An aspartate stands out at this binding site, a negative charge among leucines, isoleucines and methionines on a mostly helical surface. The target is a bacterial DUF86 domain-containing protein, and the binder is a nanobody. All structures and binding outcomes here come from computation, not experiment.

Target: MPNPRDIRDYLHDILHDIDNARNFTSNMSLPEFQADEKTIYAVAKCLENIGEAVKRMPDDIRDKYNIIPWREIAGMRDILSHEYFQVEVAEMWITVQNDLQSLEDAVKQILSEMEFRQ

Starting nanobody: EVQLVESGGGLVQPGGSLRLSCTASGMPLDPFSMGWYRQAPGNQRELAATINILGNTKYADSVKGRFTISRDKNTVYLQMNSLKPEDTAVYYCHLEYRSLFNGRGEYWGQGTQVTVSS

A model of the two together, with the target as the first chain:
């Protein structure tokens, strides 16, 4: 059974990397993002970190928040760490613009529930 | 739920024009690509035109110069000019979604009939 402190640390890391990915892209269009290699690498690292932290989530959390595609998010880490150059920049963009909100909401809910149990 | 709502089909004489439109709902931001496939009786469904999030277009050779695809966020349009009896088909709106969270998926409309009567 994972240490509750470690789980909270991973959840906060997820929120931090979500905030960074949004901040790094907040004043950009997709064409500008595609031309900005430094920002692309930074966003890729944020997404890789999110995937790594998600791999650490225990099954009971994943089962409770099953609307979140935990397996696909965890697989993101493997793709970005080993096959980064195969990832289309538009896929990163769509992920940051469209898909981070549901994960953020779930993570905030999990943290709230853990606070009251501790 | 992604839903694709097509409109603009109908009966037209050879040499005429039609404009198809398709709106995706249940998706908060632009999909990776949208377009139109068509299927005449007894034939396989074939590409007519697509446009991606970067504005890149692809056309079947049989429609080049006569059809023009355009896109405004979640709505795609197909302007069909100089229509021929060979263009008679059911035209299906097609949407491709790509993200690192949700992977790659595609969605199809119910189809709209285009009939070019001689």
């Amino acid at each position: 059974m994972p240490n509750p402190r470690d789980i909270r640390d991973y959840l906060h890391d997820i929120l931090h990397d979500i905030d960074n990915a949004r901040n790094f892209t907040s004043n950009m269009s997709l064409p500008e993002f595609q031309a900005d290699e430094k920002t692309i690498y930074a966003v890729a690292k944020c997404l890789e970190n999110i995937g790594e932290a998600v791999k650490r989530m225990p099954d009971d959390i994943r089962d409770k928040y099953n609307i979140i595609p935990w397996r696909e998010i965890a697989g993101m880490r493997d793709i970005l760490s080993h096959e980064y150059f195969q990832v289309e920049v538009a896929e990163m963009w769509i992920t940051v613009q469209n898909d981070l909100q549901s994960l953020e909401d779930a993570v905030k809910q999990i943290l709230s529930e853990m606070e009251f149990r501790q | 739920e992604v839903q694709l709502v097509e409109s603009g089909g109908g009966l037209v004489q050879p040499g005429g024009s039609l404009r198809l439109s398709c709106t995706a709902s249940g998706m908060p931001l632009d999909p990776f690509s949208m377009g139109w496939y068509r299927q005449a009786p007894g034939n396989q469904r074939e590409l007519a035109a697509t446009i991606n999030i970067l504005g890149n277009t692809k056309y079947a050779d049989s429609v080049k110069g006569r059809f023009t695809i355009s896109r405004d966020k979640n709505t795609v349009y197909l302007q069909m000019n100089s229509l021929k009896p060979e263009d008679t088909a059911v035209y299906y709106c097609h949407l491709e979604y790509r993200s690192l969270f949700n992977g790659r998926g595609e969605y199809w409309g119910q189809g709209t009939q285009v009939t070019v009567s001689s």

Numbering is sequential along each chain, not by an antibody scheme, and edited residues always belong to the binder.

Initially, the binder's CDR3 loop sets Leu100 and Phe101 against hydrophobic side chains around target Met76, while its Tyr97 and Ser99 hydrogen-bond to the aspartate, target Asp99. Binder Phe32 (CDR1) and Ile53 (CDR2) flank target Ile94. This is the first working design.

## Positions 53, 98 and 102

With phenylalanine in place of Ile53, valine in place of Arg98 and tyrosine in place of Asn102, predicted affinity falls sharply. No reliable binding geometry emerges. Valine cannot keep arginine's salt bridge to target Glu88, and phenylalanine may crowd target Leu30 and Ile94.

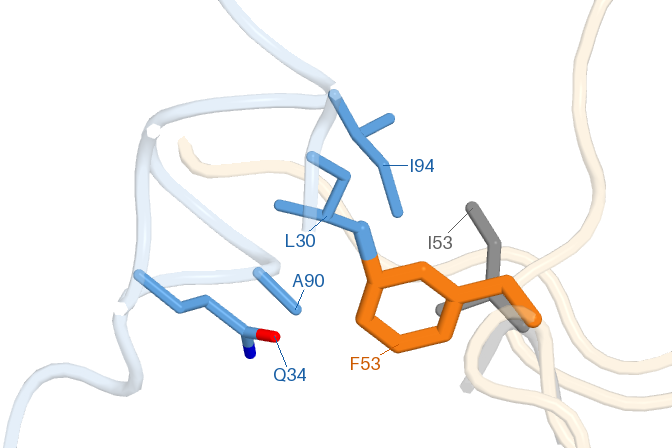
Phenylalanine (new, orange) in place of Ile53 (old, gray), near target Leu30 and Ile94 (blue). The close-ups each come from a single predicted structure, whose polar contacts are dashed; a bond that most other predictions lack is treated as absent in the text.

## Positions 29, 100 and 101

Histidine in place of Leu29, glutamine in place of Leu100 and lysine in place of Phe101 give much lower predicted affinity. The binder's placement becomes uncertain, plausibly because burying an amide and a charge near target Met76 sheds water without compensation.

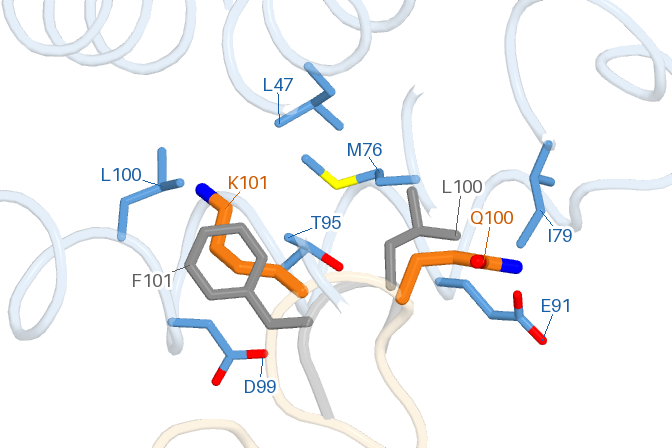
Glutamine and lysine in place of Leu100 and Phe101, overlaid on the earlier pose near target Met76 and Thr95.

## Positions 98 and 101

Predicted affinity decreases steeply with tyrosine in place of Arg98 and methionine in place of Phe101. No dependable complex results. Either the lost charge or the loss of a rigid ring against target Ile73 and Leu103 could be responsible.

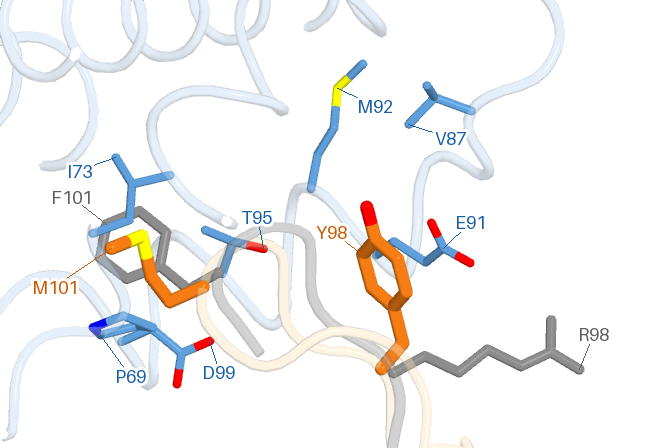
Tyrosine and methionine in place of Arg98 and Phe101, overlaid on the earlier pose near target Ile73 and Glu91.

## Position 32

Leucine in place of Phe32 lowers predicted affinity. It still meets target Ile94 but loses Ala90, suggesting that the larger ring is needed to span both.

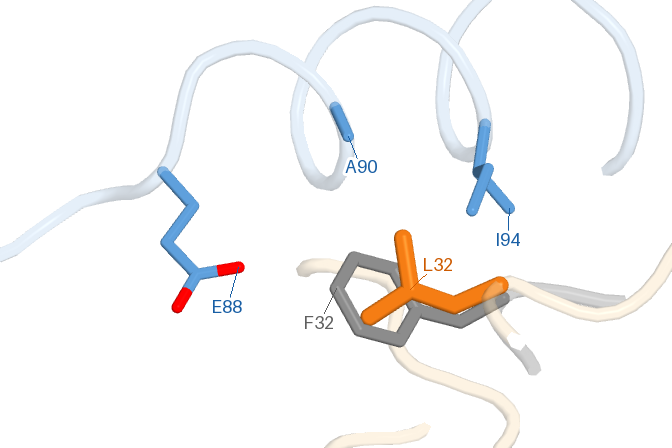
Leucine in place of Phe32, near target Ala90 and Ile94.

## Positions 54 and 100

With isoleucine in place of Leu54 and alanine in place of Leu100, predicted affinity is far lower. The model cannot place the binder convincingly. Alanine's methyl group probably leaves a gap where leucine nestled among target Met76, Val87 and Met92.

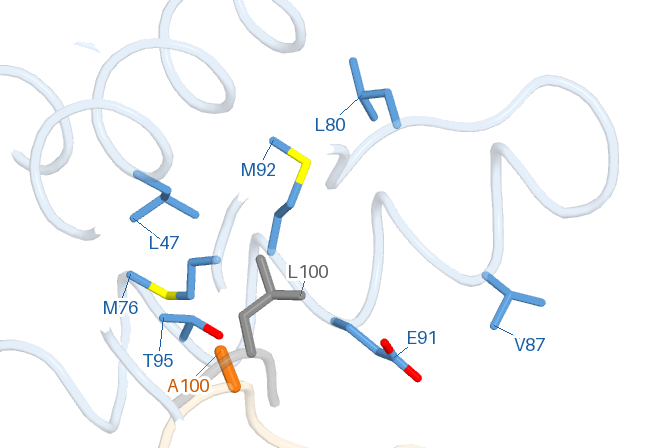
Alanine in place of Leu100, near target Met76, Val87 and Met92.

## Positions 54, 98 and 100

This variant has alanine in place of Leu54, valine in place of Arg98 and threonine in place of Leu100, and predicted affinity falls a long way. The docking is unresolved. All three side chains shrink, presumably sacrificing hydrophobic contact along with the salt bridge.

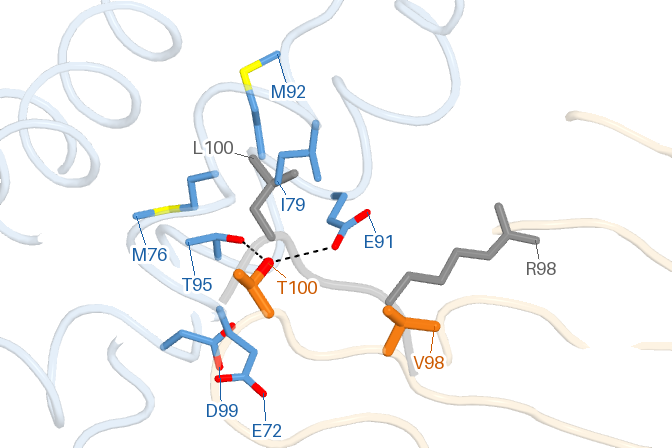
Valine and threonine in place of Arg98 and Leu100, near target Met76, Glu91 and Met92.

## Positions 53, 54, 97 and 98

Tryptophan in place of Ile53, lysine in place of Leu54, asparagine in place of Tyr97 and aspartate in place of Arg98 together decrease predicted affinity greatly. No trustworthy arrangement appears. Among several possible causes, aspartate would face repulsion from target Glu88 and Glu91.

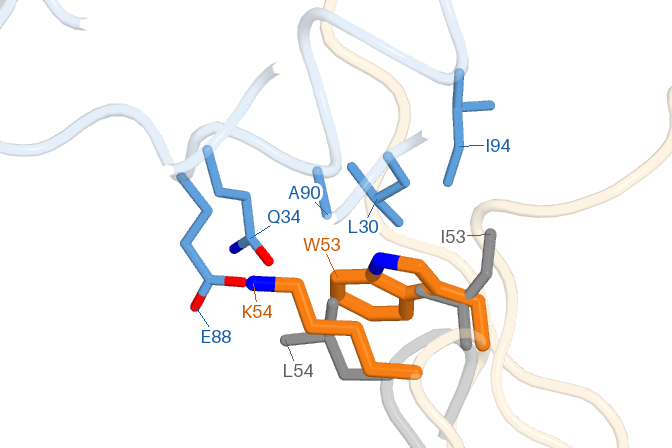
Tryptophan and lysine in place of Ile53 and Leu54, overlaid on the earlier pose near target Leu30 and Gln34.

## Positions 30, 33 and 102

Predicted affinity rises with tyrosine in place of Asp30, alanine in place of Ser33 and tyrosine in place of Asn102. Where the old side chains only grazed the target, Tyr30 now lies against target Gln97 and Asn98, and Tyr102 against target Pro69 and Asp99. Ala33 makes no lasting contact. The added ring surface may explain the gain, and this becomes the working design.

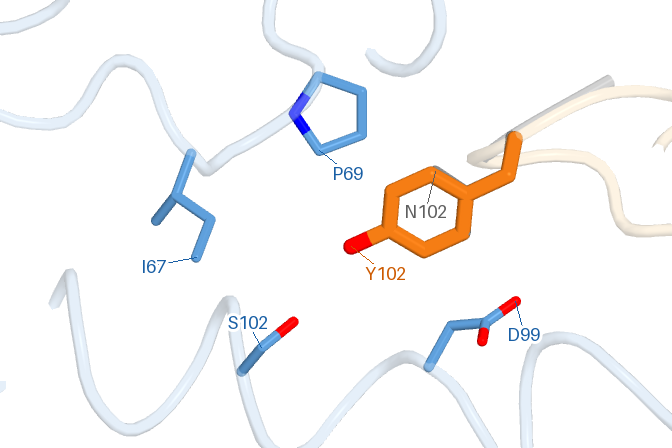
Tyrosine in place of Asn102, near target Pro69 and Asp99.

## Position 102

Histidine in place of Tyr102 leaves predicted affinity essentially unchanged. The smaller ring keeps target Pro69 but loses Asp99, so that second contact seems dispensable. Tyrosine stays.

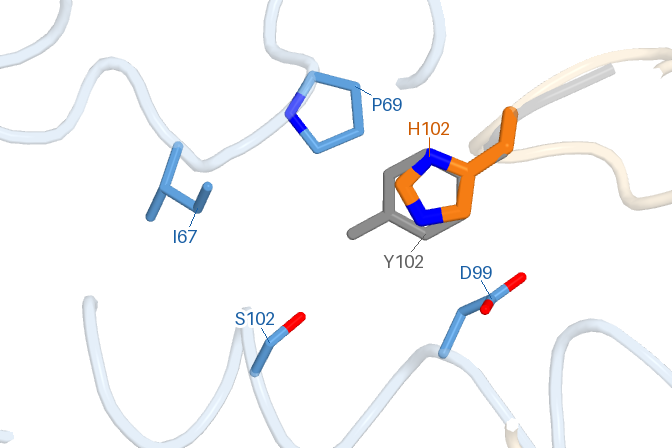
Histidine in place of Tyr102, near target Pro69 and Asp99.

## Positions 28, 29, 53 and 102

With leucine in place of Pro28, arginine in place of Leu29, leucine in place of Ile53 and histidine in place of Tyr102, predicted affinity decreases. Position 28 loosens against target Asn98, binder Tyr97 loses its hydrogen bond to that residue, and salt bridges rearrange. Histidine was neutral alone, which points toward the other edits.

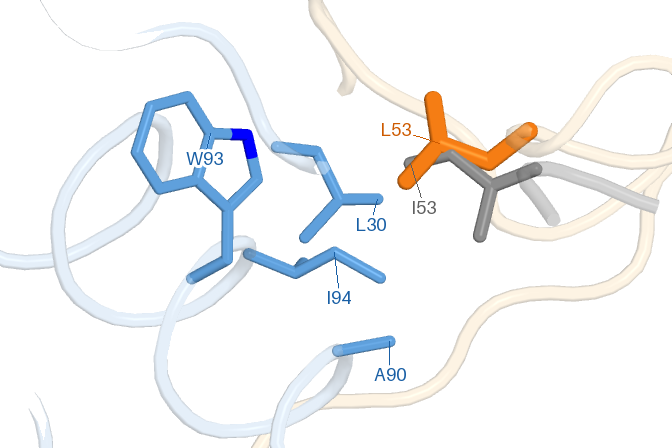
Leucine in place of Ile53, near target Leu30 and Ile94.

## Positions 102 and 106

Phenylalanine in place of Tyr102 and aspartate in place of Glu106 increase predicted affinity. The ring still covers target Pro69 and Asp99, and position 106 has no steady partner, so the contacts leave the gain unexplained. Both edits join the working design.

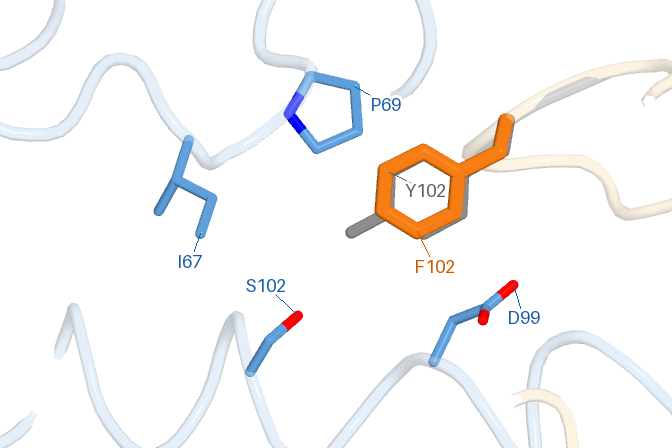
Phenylalanine in place of Tyr102, near target Pro69 and Asp99.

## Position 31

Predicted affinity is higher with isoleucine in place of Pro31, and the edit is kept. Isoleucine only brushes target Ile94, but binder Phe32 gains contact with target Ala90, and binder Leu54 with target Leu30 and Gln34. Removing proline's backbone constraint may let the loops settle differently.

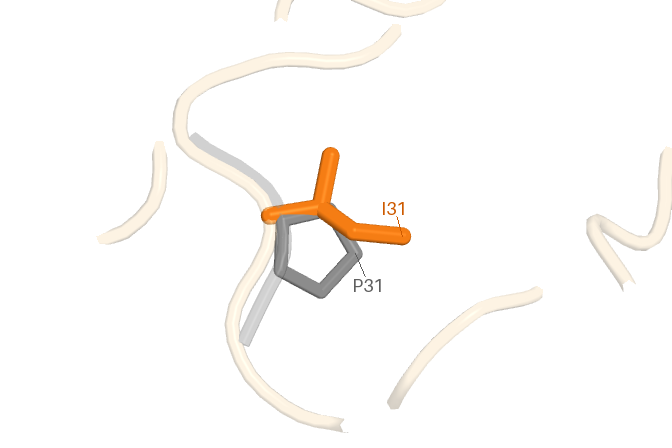
Isoleucine in place of Pro31, with no target residue close enough to draw.

## Positions 30 and 99

With histidine in place of Tyr30 and threonine in place of Ser99, predicted affinity falls steeply. Both positions keep their hydrogen bonds, but histidine trades target Trp93 for Ile94, and threonine presses against target Ile94 and Asp99. Lost aromatic contact or crowding by the extra methyl group could be the cost.

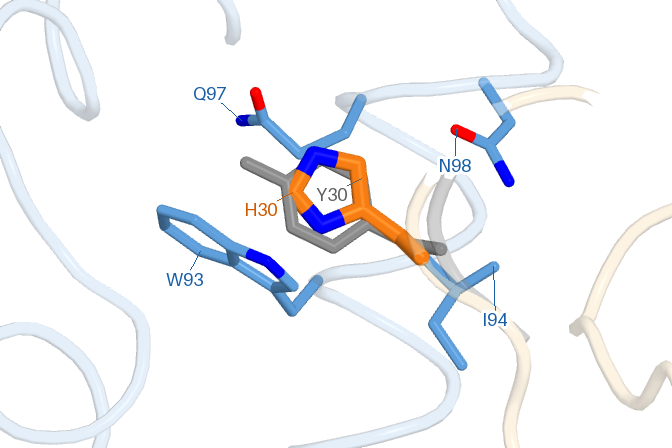
Histidine in place of Tyr30, near target Trp93, Gln97 and Asn98.

## Position 101

Leucine in place of Phe101 decreases predicted affinity. It retains target Ile73 and Asp99 but no longer reaches target Pro69, Met76, Thr95, Leu100 or Leu103. Being hydrophobic is apparently insufficient without the ring's breadth.

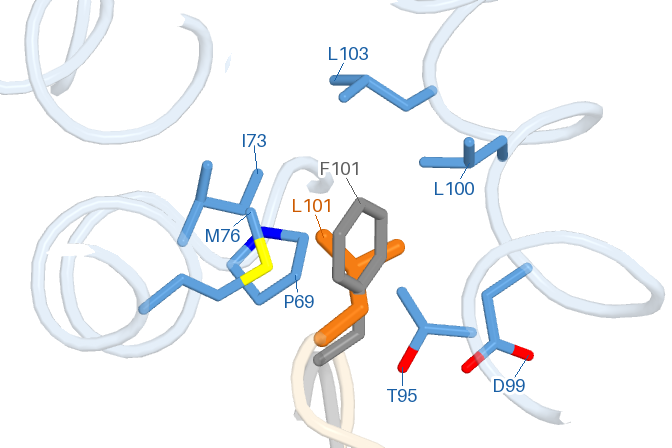
Leucine in place of Phe101, near target Ile73, Met76 and Leu103.

## Positions 28, 56, 102 and 105

Given glycine in place of Pro28, isoleucine in place of Asn56, tyrosine in place of Phe102 and arginine in place of Gly105, predicted affinity rises. The contacts do not show why: Tyr102 keeps the same partners, positions 56 and 105 have no stable ones, and some packing on target Asn98, Leu30 and Gln34 is lost. The working design takes all four edits.

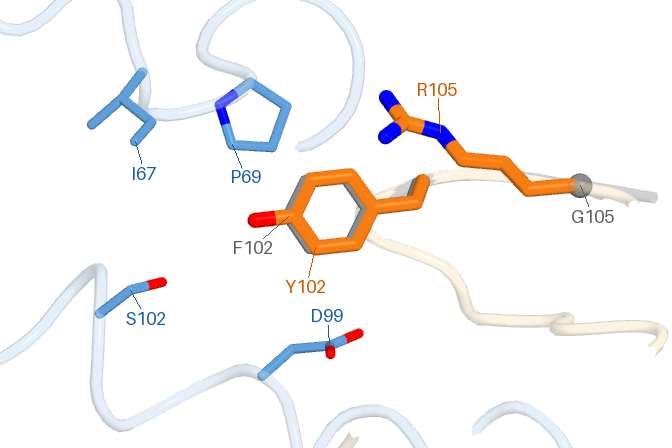
Tyrosine and arginine in place of Phe102 and Gly105, with target Pro69 and Asp99.

## Positions 29, 30, 31 and 102

Serine in place of Leu29, phenylalanine in place of Tyr30, alanine in place of Ile31 and arginine in place of Tyr102 make predicted affinity much lower. Position 30 keeps its backbone hydrogen bond but leaves target Trp93 and Gln97, and position 31 loses target Ile94. Arginine's new hydrogen bond to target Ser102 apparently cannot compensate.

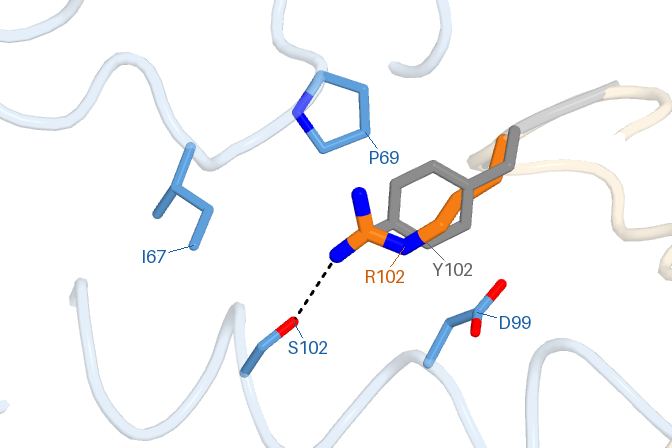
Arginine in place of Tyr102, near target Pro69 and Ser102.

## Position 53

Predicted affinity falls with leucine in place of Ile53. Both isomers contact target Leu30 and Ile94, but other contacts shift, and binder Arg98 loses its salt bridge to target Glu91. Isoleucine's branching near the backbone may position the binder better.

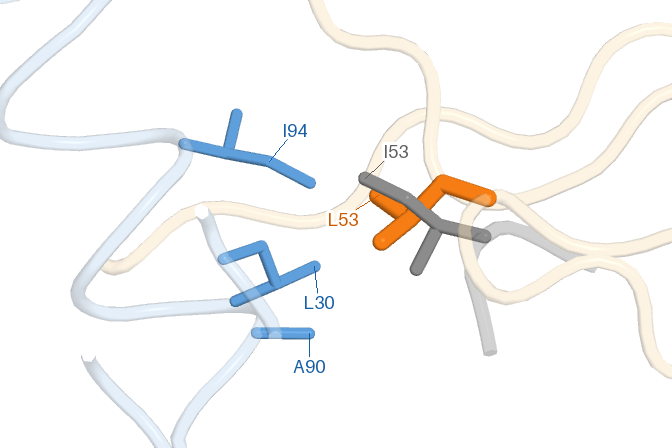
Leucine in place of Ile53, near target Leu30, Ala90 and Ile94.

## Positions 31, 54, 100 and 102

With proline in place of Ile31, serine in place of Leu54, phenylalanine in place of Leu100 and asparagine in place of Tyr102, predicted affinity decreases sharply. Phenylalanine reaches more target residues, and serine and asparagine hydrogen-bond to target Gln34 and Asp99, respectively. However, packing on target Pro69 and Trp93 and the salt bridge to target Glu91 disappear, so the new contacts may not repay those lost.

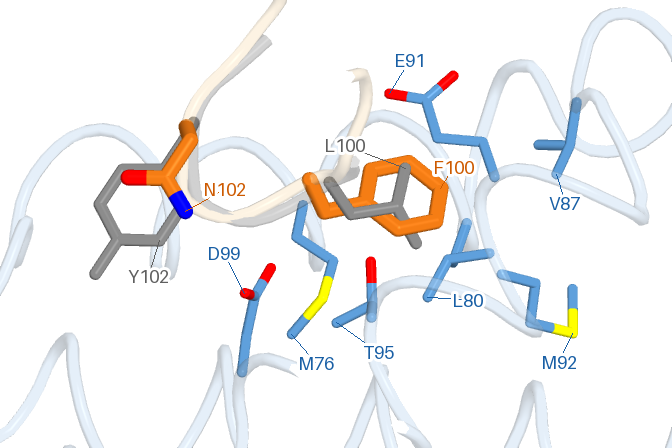
Phenylalanine and asparagine in place of Leu100 and Tyr102, near target Met76, Met92 and Asp99.

## What this target wants

The best design carries Gly28, Tyr30, Ile31, Ala33, Ile56, Tyr102, Arg105 and Asp106. Its interface is confidently modelled, and its predicted affinity is far higher than the starting nanobody's.

Final nanobody: EVQLVESGGGLVQPGGSLRLSCTASGMGLYIFAMGWYRQAPGNQRELAATINILGITKYADSVKGRFTISRDKNTVYLQMNSLKPEDTAVYYCHLEYRSLFYGRRDYWGQGTQVTVSS

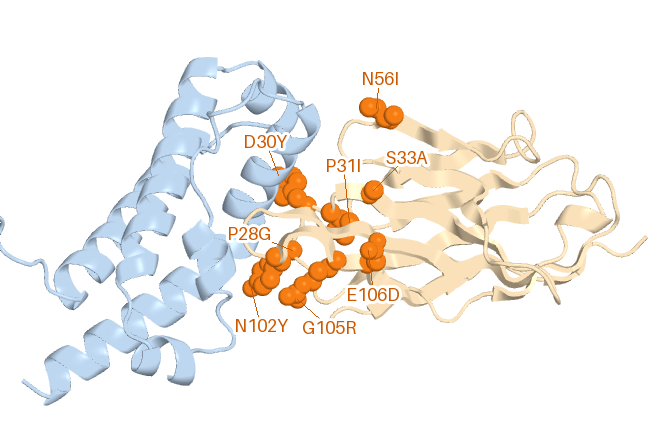
The final complex, with the target pale blue, the binder pale orange and changed side chains as orange spheres.

The predictions favor a hydrophobic CDR3 anchor, with binder Leu100 against target Met76 and Met92, and binder Phe101 spanning target Ile73 to Leu103. Beside it, they favor binder Tyr97 and Ser99 hydrogen-bonding to target Asp99, and binder Arg98 facing the target's glutamates. Around target Ile94, the binder does best with phenylalanine at 32, isoleucine at 53 and isoleucine rather than proline at 31. At the edges, the preference is for tyrosine at 30 against target Trp93, and a ring at 102 over target Pro69.

The predictions disfavor leucine at binder positions 32, 53 and 101. They also argue against small or polar residues in the anchor and against removing Arg98's charge, although those edits appear only in combination with others.